Mutations in a minibinder against an ACT domain-containing protein

The target was an ACT domain-containing protein from Pseudomonas aeruginosa.

Target sequence: CRASAWSPSTAARPWGRSSSIIVSMRNKPGALHELLVPFHNNGIDLTRIETRPSRSGKWTYVFFIDFVGHHKEPLIKDVLEKIGQEAVALKVLGSYPKAVL

Starting binder sequence: QASAEFYRILSEYHEFLRESHGASRSLDANRAFFLSRFPNVVVESITRGRDSLSLRLVKKDGKAAVIDHRYEDDDGEPLPILSARFGDAATLRQ

Predicted starting complex, target first:
Amino acid sequence: CRASAWSPSTAARPWGRSSSIIVSMRNKPGALHELLVPFHNNGIDLTRIETRPSRSGKWTYVFFIDFVGHHKEPLIKDVLEKIGQEAVALKVLGSYPKAVL
Amino acid sequence: QASAEFYRILSEYHEFLRESHGASRSLDANRAFFLSRFPNVVVESITRGRDSLSLRLVKKDGKAAVIDHRYEDDDGEPLPILSARFGDAATLRQ
């Protein structure tokens, strides 16, 4: 039996899923490039990115990244693992149905 | 899918913002940046806000990006905040 506090009318539609992550990286030249290489090499589409200096901005930048795919897909898991090895911190916010417009 | 060109744009533009110390606030400097480095990308519009610029970039394959940068962080320091969204030119709004 599938427990659901969430309405079936909001269930994922088959046309796509999106994920959001937060990544902290050392504040150095090329940090964003290094972060994006695994996405590019594996053909993962970004839908949104935001860069912010952290409160300790001289040491880290924080990146908010939305991309196409579910964080549990084997390809995505491999990419996130590679990013996590380079990052100061990485948090998966979740995966959700892509908005229909 | 996101193109290799948009990944390169993000990387190089972010460095441009970090290194330019205010030159990135110039409309001419932004147009020159893209014209010289990304000739396959059209800067369809640049909109100036109080402390920000918003750029709409379109490629001939119909893919587009909207890049917003704010000149200062939340504490008022000259540490730019970059935000970008990607999609199809027909549906992506600035």

Every structure and binding outcome here came from a computed prediction of the interface, not from a measurement.

After S11D+F86R, the binder was predicted to bind more loosely than the starting design. Phe86, on its fourth strand, had lain against target Leu46, Thr47 and Ile49. Arginine kept the backbone pairing with Thr47 but traded that packing for a salt bridge to target Asp45. In the binder's first helix, Asp11 met target His33 as serine had, while His14 lost contact with target Thr51 and Tyr61. Lost packing may explain the result, though neither mutation was tested alone.

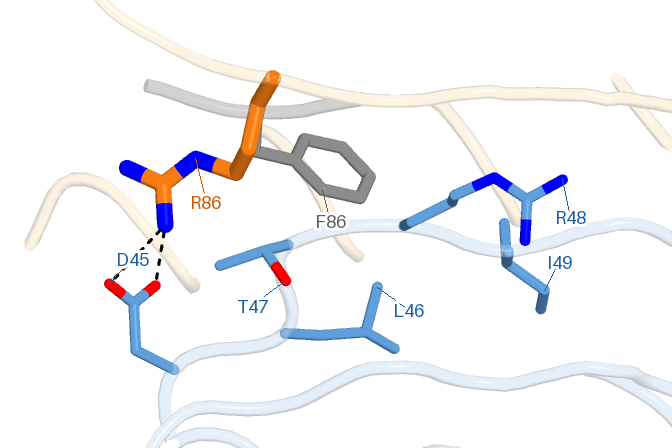
F86R beside target Asp45, Leu46, Thr47 and Ile49, with the old side chain gray, the new one orange and target residues blue. The close-ups each come from a single predicted structure, whose polar contacts are dashed; the discussion ignores those that don't recur across predictions.

A4L was expected to make the binder neither tighter nor looser than the start. Leucine rested on target His40, which the helix's Ala4 had only grazed, but binder Asp73 and Ser83 lost their packing against target Pro53 and Glu50. The mutation was not kept.

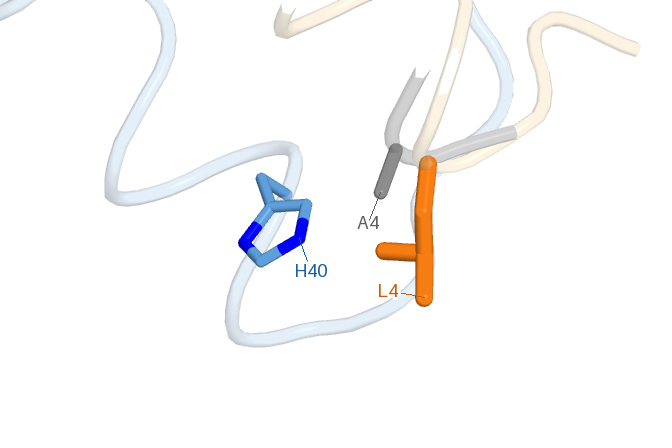
A4L next to target His40.

The prediction for E15D was unaltered binding. The shorter aspartate made the same hydrogen bond from the helix to the backbone of target Gly30, so either acid seemed able to reach that loop. The start remained the best design so far.

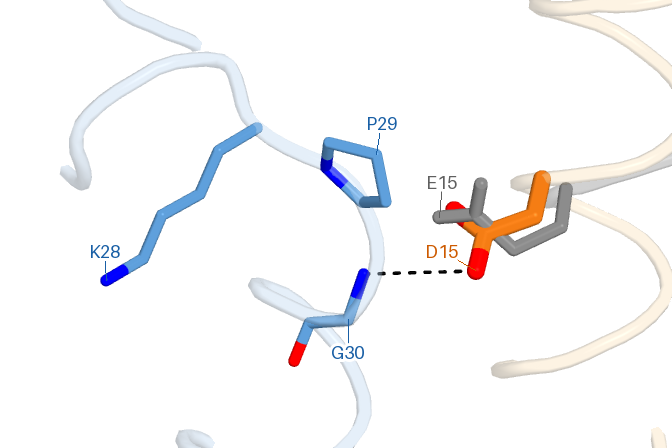
E15D with target Lys28, Pro29 and Gly30.

With L82M, the binder was predicted to bind more tightly, and this became the best design so far. Both residues hydrogen-bonded through their backbone to target Thr51, tying the binder's fourth strand to a target strand. The flexible, unbranched methionine actually lost leucine's packing against Thr51, so the contacts did not explain the gain.

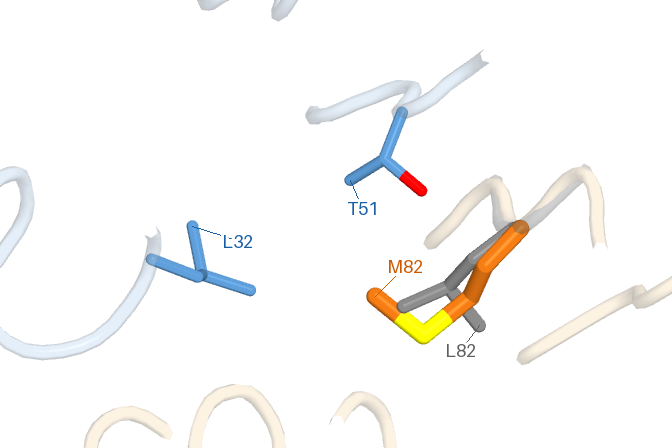
L82M near target Leu32 and Thr51.

D74L+M82A+F86Y left predicted binding about level with the best design so far, and was not kept. On the binder's third strand, Leu74 exchanged a salt bridge with target Arg52 for packing against target Pro53 and Lys58. Ala82 preserved the backbone bonds to target Thr51, and Tyr86 stayed on target Leu46 and Thr47 but lost Ile49. Gains and losses may have cancelled.

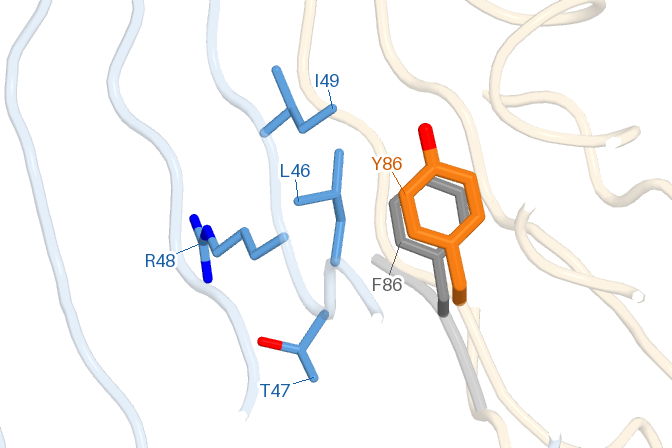
F86Y alongside target Leu46, Thr47, Arg48 and Ile49.

Tighter binding was computed for H14F+R18L, and both helix mutations were carried forward with Met82. His14 had contacted target Leu32, Thr51 and Tyr61. Phenylalanine gave up its hydrogen bond to Thr51, kept the packing and also reached target Phe63. A turn along, Leu18 replaced a hydrogen bond to target Asn27 with contact on Tyr61, and binder Met82 now settled against Thr51. This largely nonpolar patch apparently favored burial over hydrogen bonds, although the credit belonged to the pair.

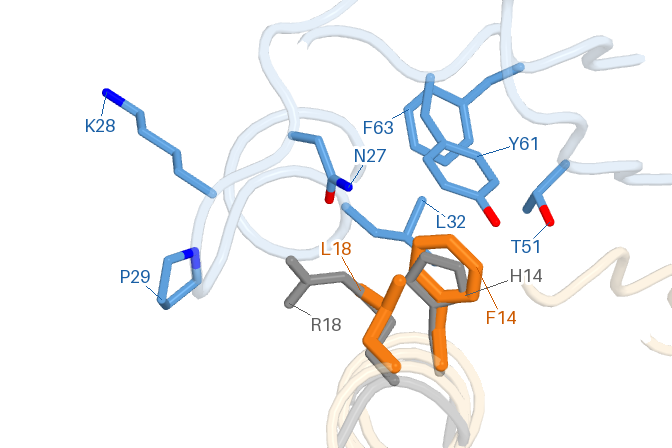
H14F+R18L among target Asn27, Leu32, Thr51, Tyr61 and Phe63.

After L10R+S11N+L18E, the binder was expected to bind far more loosely, and it could not be placed reliably on the target. Binder Leu10 had covered target Leu36 and Ile49, Ser11 had met target His33, and Leu18 had leaned on target Tyr61. Putting charges where the leucines lay against hydrophobic surface was a plausible cause, but there were no dependable new contacts to check.

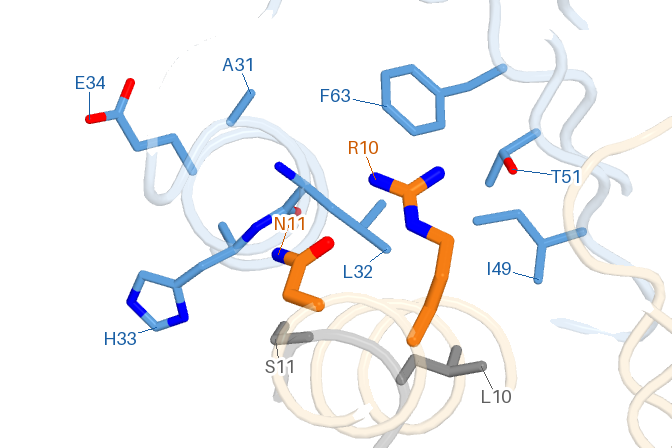
L10R+S11N laid onto the earlier design's pose, near target Leu32, His33 and Ile49.

F14I+A84E was predicted to give a much looser binder than the best design so far, again with an uncertain placement. Isoleucine removed the ring that had reached target Tyr61 and Phe63, while glutamate put a charge where the binder's fourth strand paired with target Ile49. Either could have been responsible.

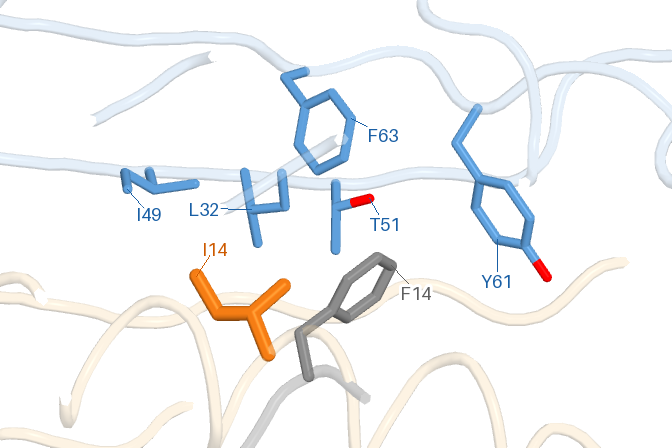
F14I with target Leu32, Ile49, Thr51, Tyr61 and Phe63.

Much weaker binding was computed for F14V. Valine still touched target Leu32 but fell short of Thr51, Tyr61 and Phe63. Binder Pro80 also lost its backbone hydrogen bond to Tyr61, and binder Tyr7 its contact with target Phe39. This single mutation showed how much the prediction depended on position 14, probably because a small branched side chain could not span the patch as a ring did.

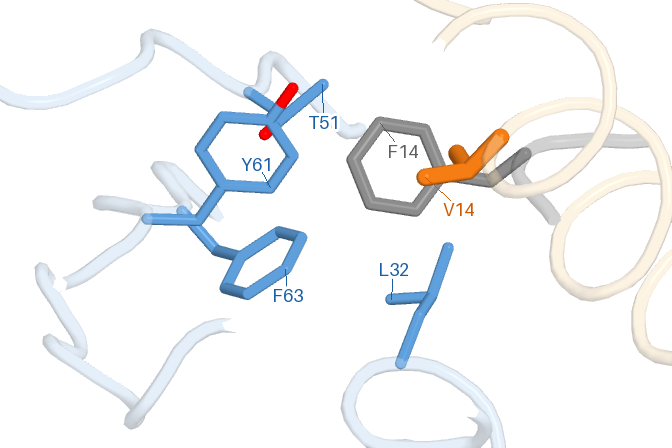
F14V facing target Leu32, Thr51, Tyr61 and Phe63.

After F14S+M82F, binding was expected to be far looser. Ser14 only brushed target Leu32, and the hydrogen bond from binder Pro80 to target Tyr61 disappeared again. Phe82 retained methionine's backbone bonds and packing at target Thr51. Given the valine result, the missing ring at position 14 was the likelier cause.

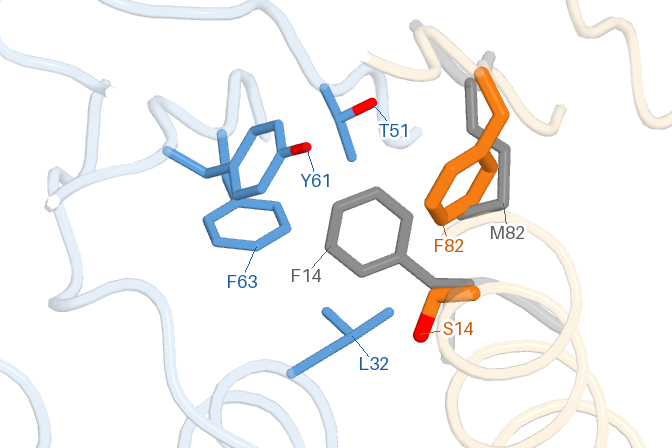
F14S+M82F near target Leu32, Thr51, Tyr61 and Phe63.

L10Y+A84M greatly loosened the modelled binding. Tyr10 kept target Ile49, exchanged target Leu36 for Leu32 and hydrogen-bonded to target Thr51, while Met84 maintained the backbone pairing with Ile49. However, binder Tyr7 lost target Phe39 and its hydrogen bond to target Ile44, and binder Ser11 moved from His33 to Leu32 on the target. The bulkier residues may have pushed the helix out of its seat.

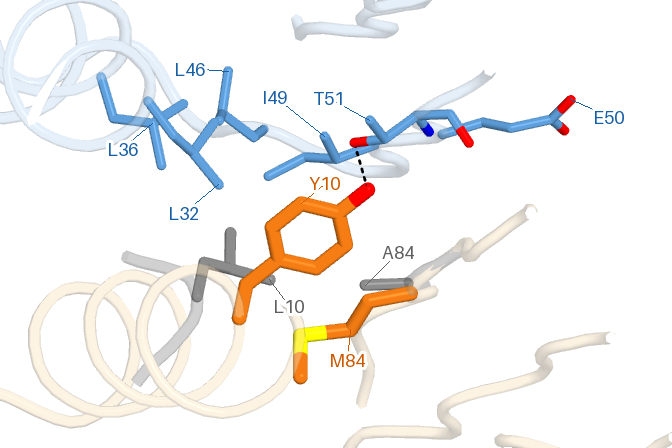
L10Y+A84M among target Leu32, Leu36, Ile49 and Thr51.

Computed binding was essentially unchanged for E72I+S83L. Ile72, on the binder's third strand, rested against target Pro53, and Leu83, on the fourth, lay along target Arg48 and Glu50. Their predecessors had scarcely reached the target, yet the extra contact brought no evident benefit, and neither mutation was kept.

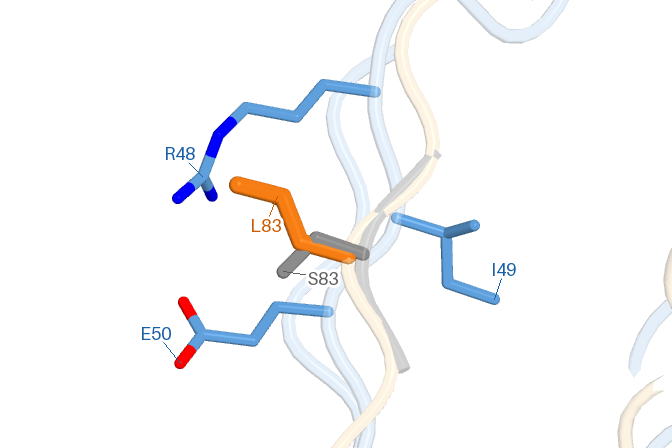
S83L beside target Arg48, Ile49 and Glu50.

With A4Y+S11K+L79M, the binder was predicted to bind much more loosely. Tyr4 lay on target His40, Lys11 stayed against target His33, and Met79, on the fourth strand, touched target Tyr61 as well as Pro53. These contacts offered no explanation for so large a drop, and no single mutation could be blamed.

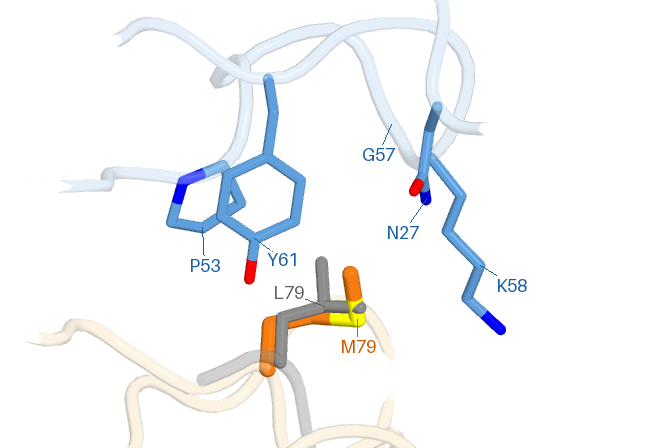
L79M with target Pro53, Lys58 and Tyr61.

F14P+I81S+A84W was expected to produce a far looser binder, for which no trustworthy binding arrangement emerged. Proline removed the aromatic ring at position 14 and may have distorted the helix. Tryptophan added great bulk at the strand pairing with target Ile49, while serine replaced an isoleucine that had only skimmed the target from Glu50 to Pro53. Losing Phe14 might have sufficed, but the effects were not separable.

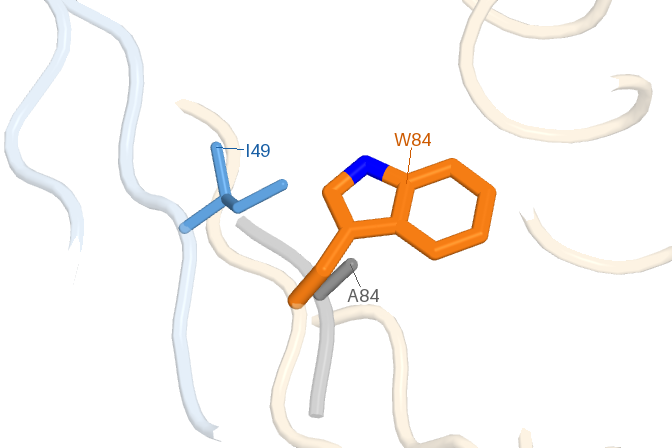
A84W next to target Ile49.

Weaker binding was computed for E15P. Proline lost glutamate's hydrogen bond to the backbone of target Gly30 and made only glancing contact with target Pro29. A new hydrogen bond from binder Ser11 to target His33 evidently did not compensate. Lacking an amide hydrogen, proline may also have disturbed the binder's helix right beside Phe14.

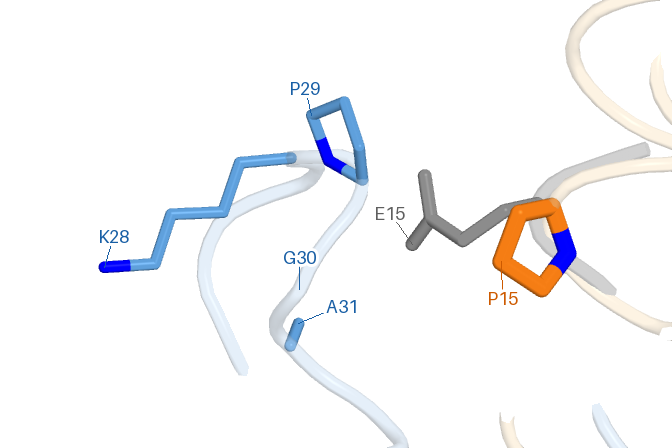
E15P beside target Lys28, Pro29, Gly30 and Ala31.

After H21P+D74L+R93H, the binder was predicted to bind more tightly, and these mutations joined Phe14, Leu18 and Met82 in the best design so far. Binder loop positions 21 and 93 had no consistent contact with the target before or after. Asp74 had by then lost its salt bridge, and leucine only grazed target Pro53, Ser54 and Gly57. The contacts left this gain unexplained.

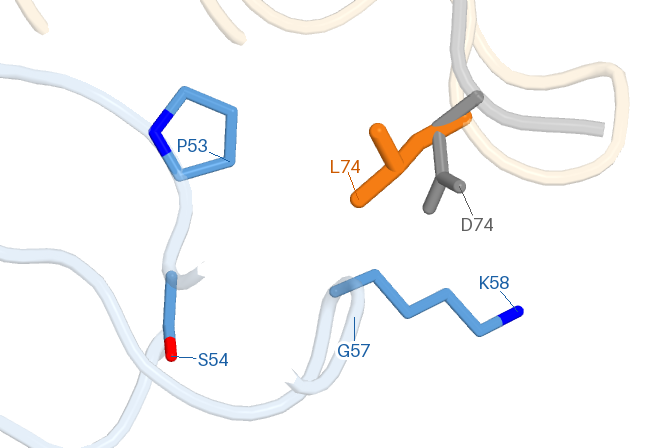
D74L near target Pro53, Ser54, Gly57 and Lys58.

A2H+Y7A+A84Y made predicted binding far looser than in that design. Binder Tyr7 had nestled among target Leu36, Phe39, His40 and Leu46 and hydrogen-bonded to the backbone of target Ile44, whereas alanine hardly reached Leu36. Binder positions 1 and 2 lost their backbone hydrogen bonds to target Asp45, and binder Phe86 came off Leu46, although Tyr84 stayed paired with target Ile49. Emptying the Tyr7 site was the most plausible cause, but it was not tested alone.

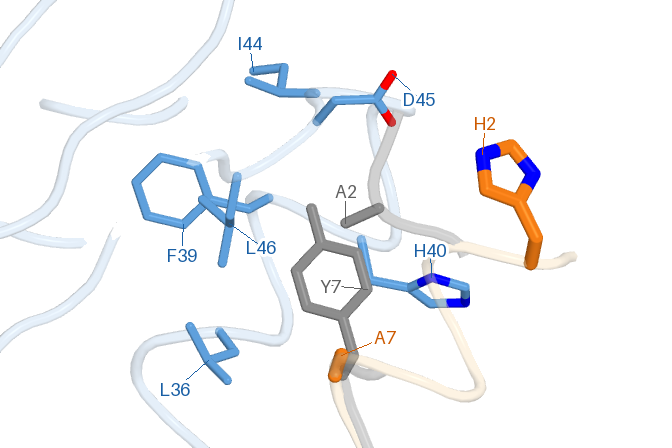
A2H+Y7A with target Leu36, Phe39, His40, Ile44, Asp45 and Leu46.

The prediction for F14W+L74Q was about the same binding as the best design so far, and the pair was not kept. Trp14 covered target Leu32, Thr51 and Tyr61 but not Phe63, and binder Leu18 and Pro80 lost their packing against Tyr61. Gln74 rested on target Pro53. A larger aromatic ring thus seemed tolerable at position 14, at least in this combination.

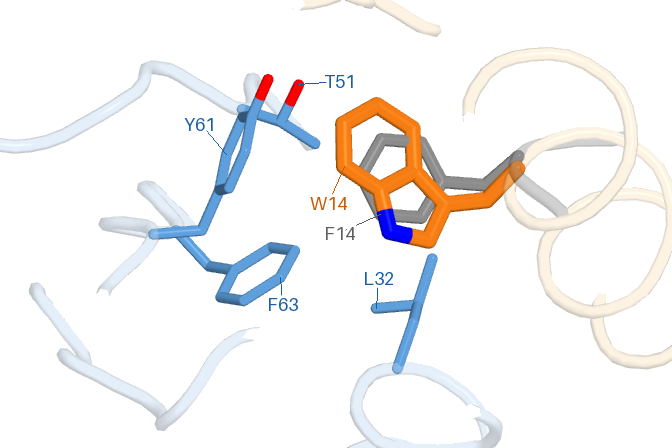
F14W facing target Leu32, Thr51, Tyr61 and Phe63.

The best design overall carried H14F+R18L+H21P+D74L+L82M+R93H. It was predicted to bind far more tightly than the start, with a confidently modelled interface.

Final binder sequence: QASAEFYRILSEYFEFLLESPGASRSLDANRAFFLSRFPNVVVESITRGRDSLSLRLVKKDGKAAVIDHRYEDLDGEPLPIMSARFGDAATLHQ

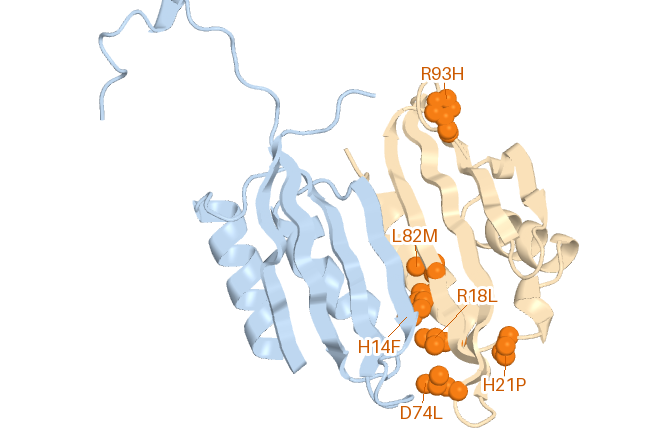
The whole final complex, with the target pale blue, the binder pale orange and the side chains that differ from the start as orange spheres.

The predictions favored a binder that laid a helix over the target's hydrophobic surface and paired a strand beside it. On the helix, the clearest preference was an aromatic ring at position 14, against target Leu32, Thr51 and Tyr61, with phenylalanine also reaching Phe63. Evidence from combined mutations supported Leu18 on target Tyr61, Leu10 on target Leu36 and Ile49, and Tyr7 in the site around target Phe39. Either glutamate or aspartate served at position 15 to reach the backbone of target Gly30.

On the strand, binder positions 82, 84 and 86 paired through their backbones with target Thr51, Ile49 and Thr47. The predictions preferred methionine to leucine at 82, and were consistent with a small residue at 84 and an aromatic one at 86. They disfavored small or nonaromatic side chains at 14 and proline in this stretch of helix. Less certainly, because the mutations came in groups, they also disfavored removing Tyr7, adding bulk at 84, and placing charges at 10, 18 or 86. Extra hydrophobic contact from binder positions 4, 72 and 83 brought no predicted gain.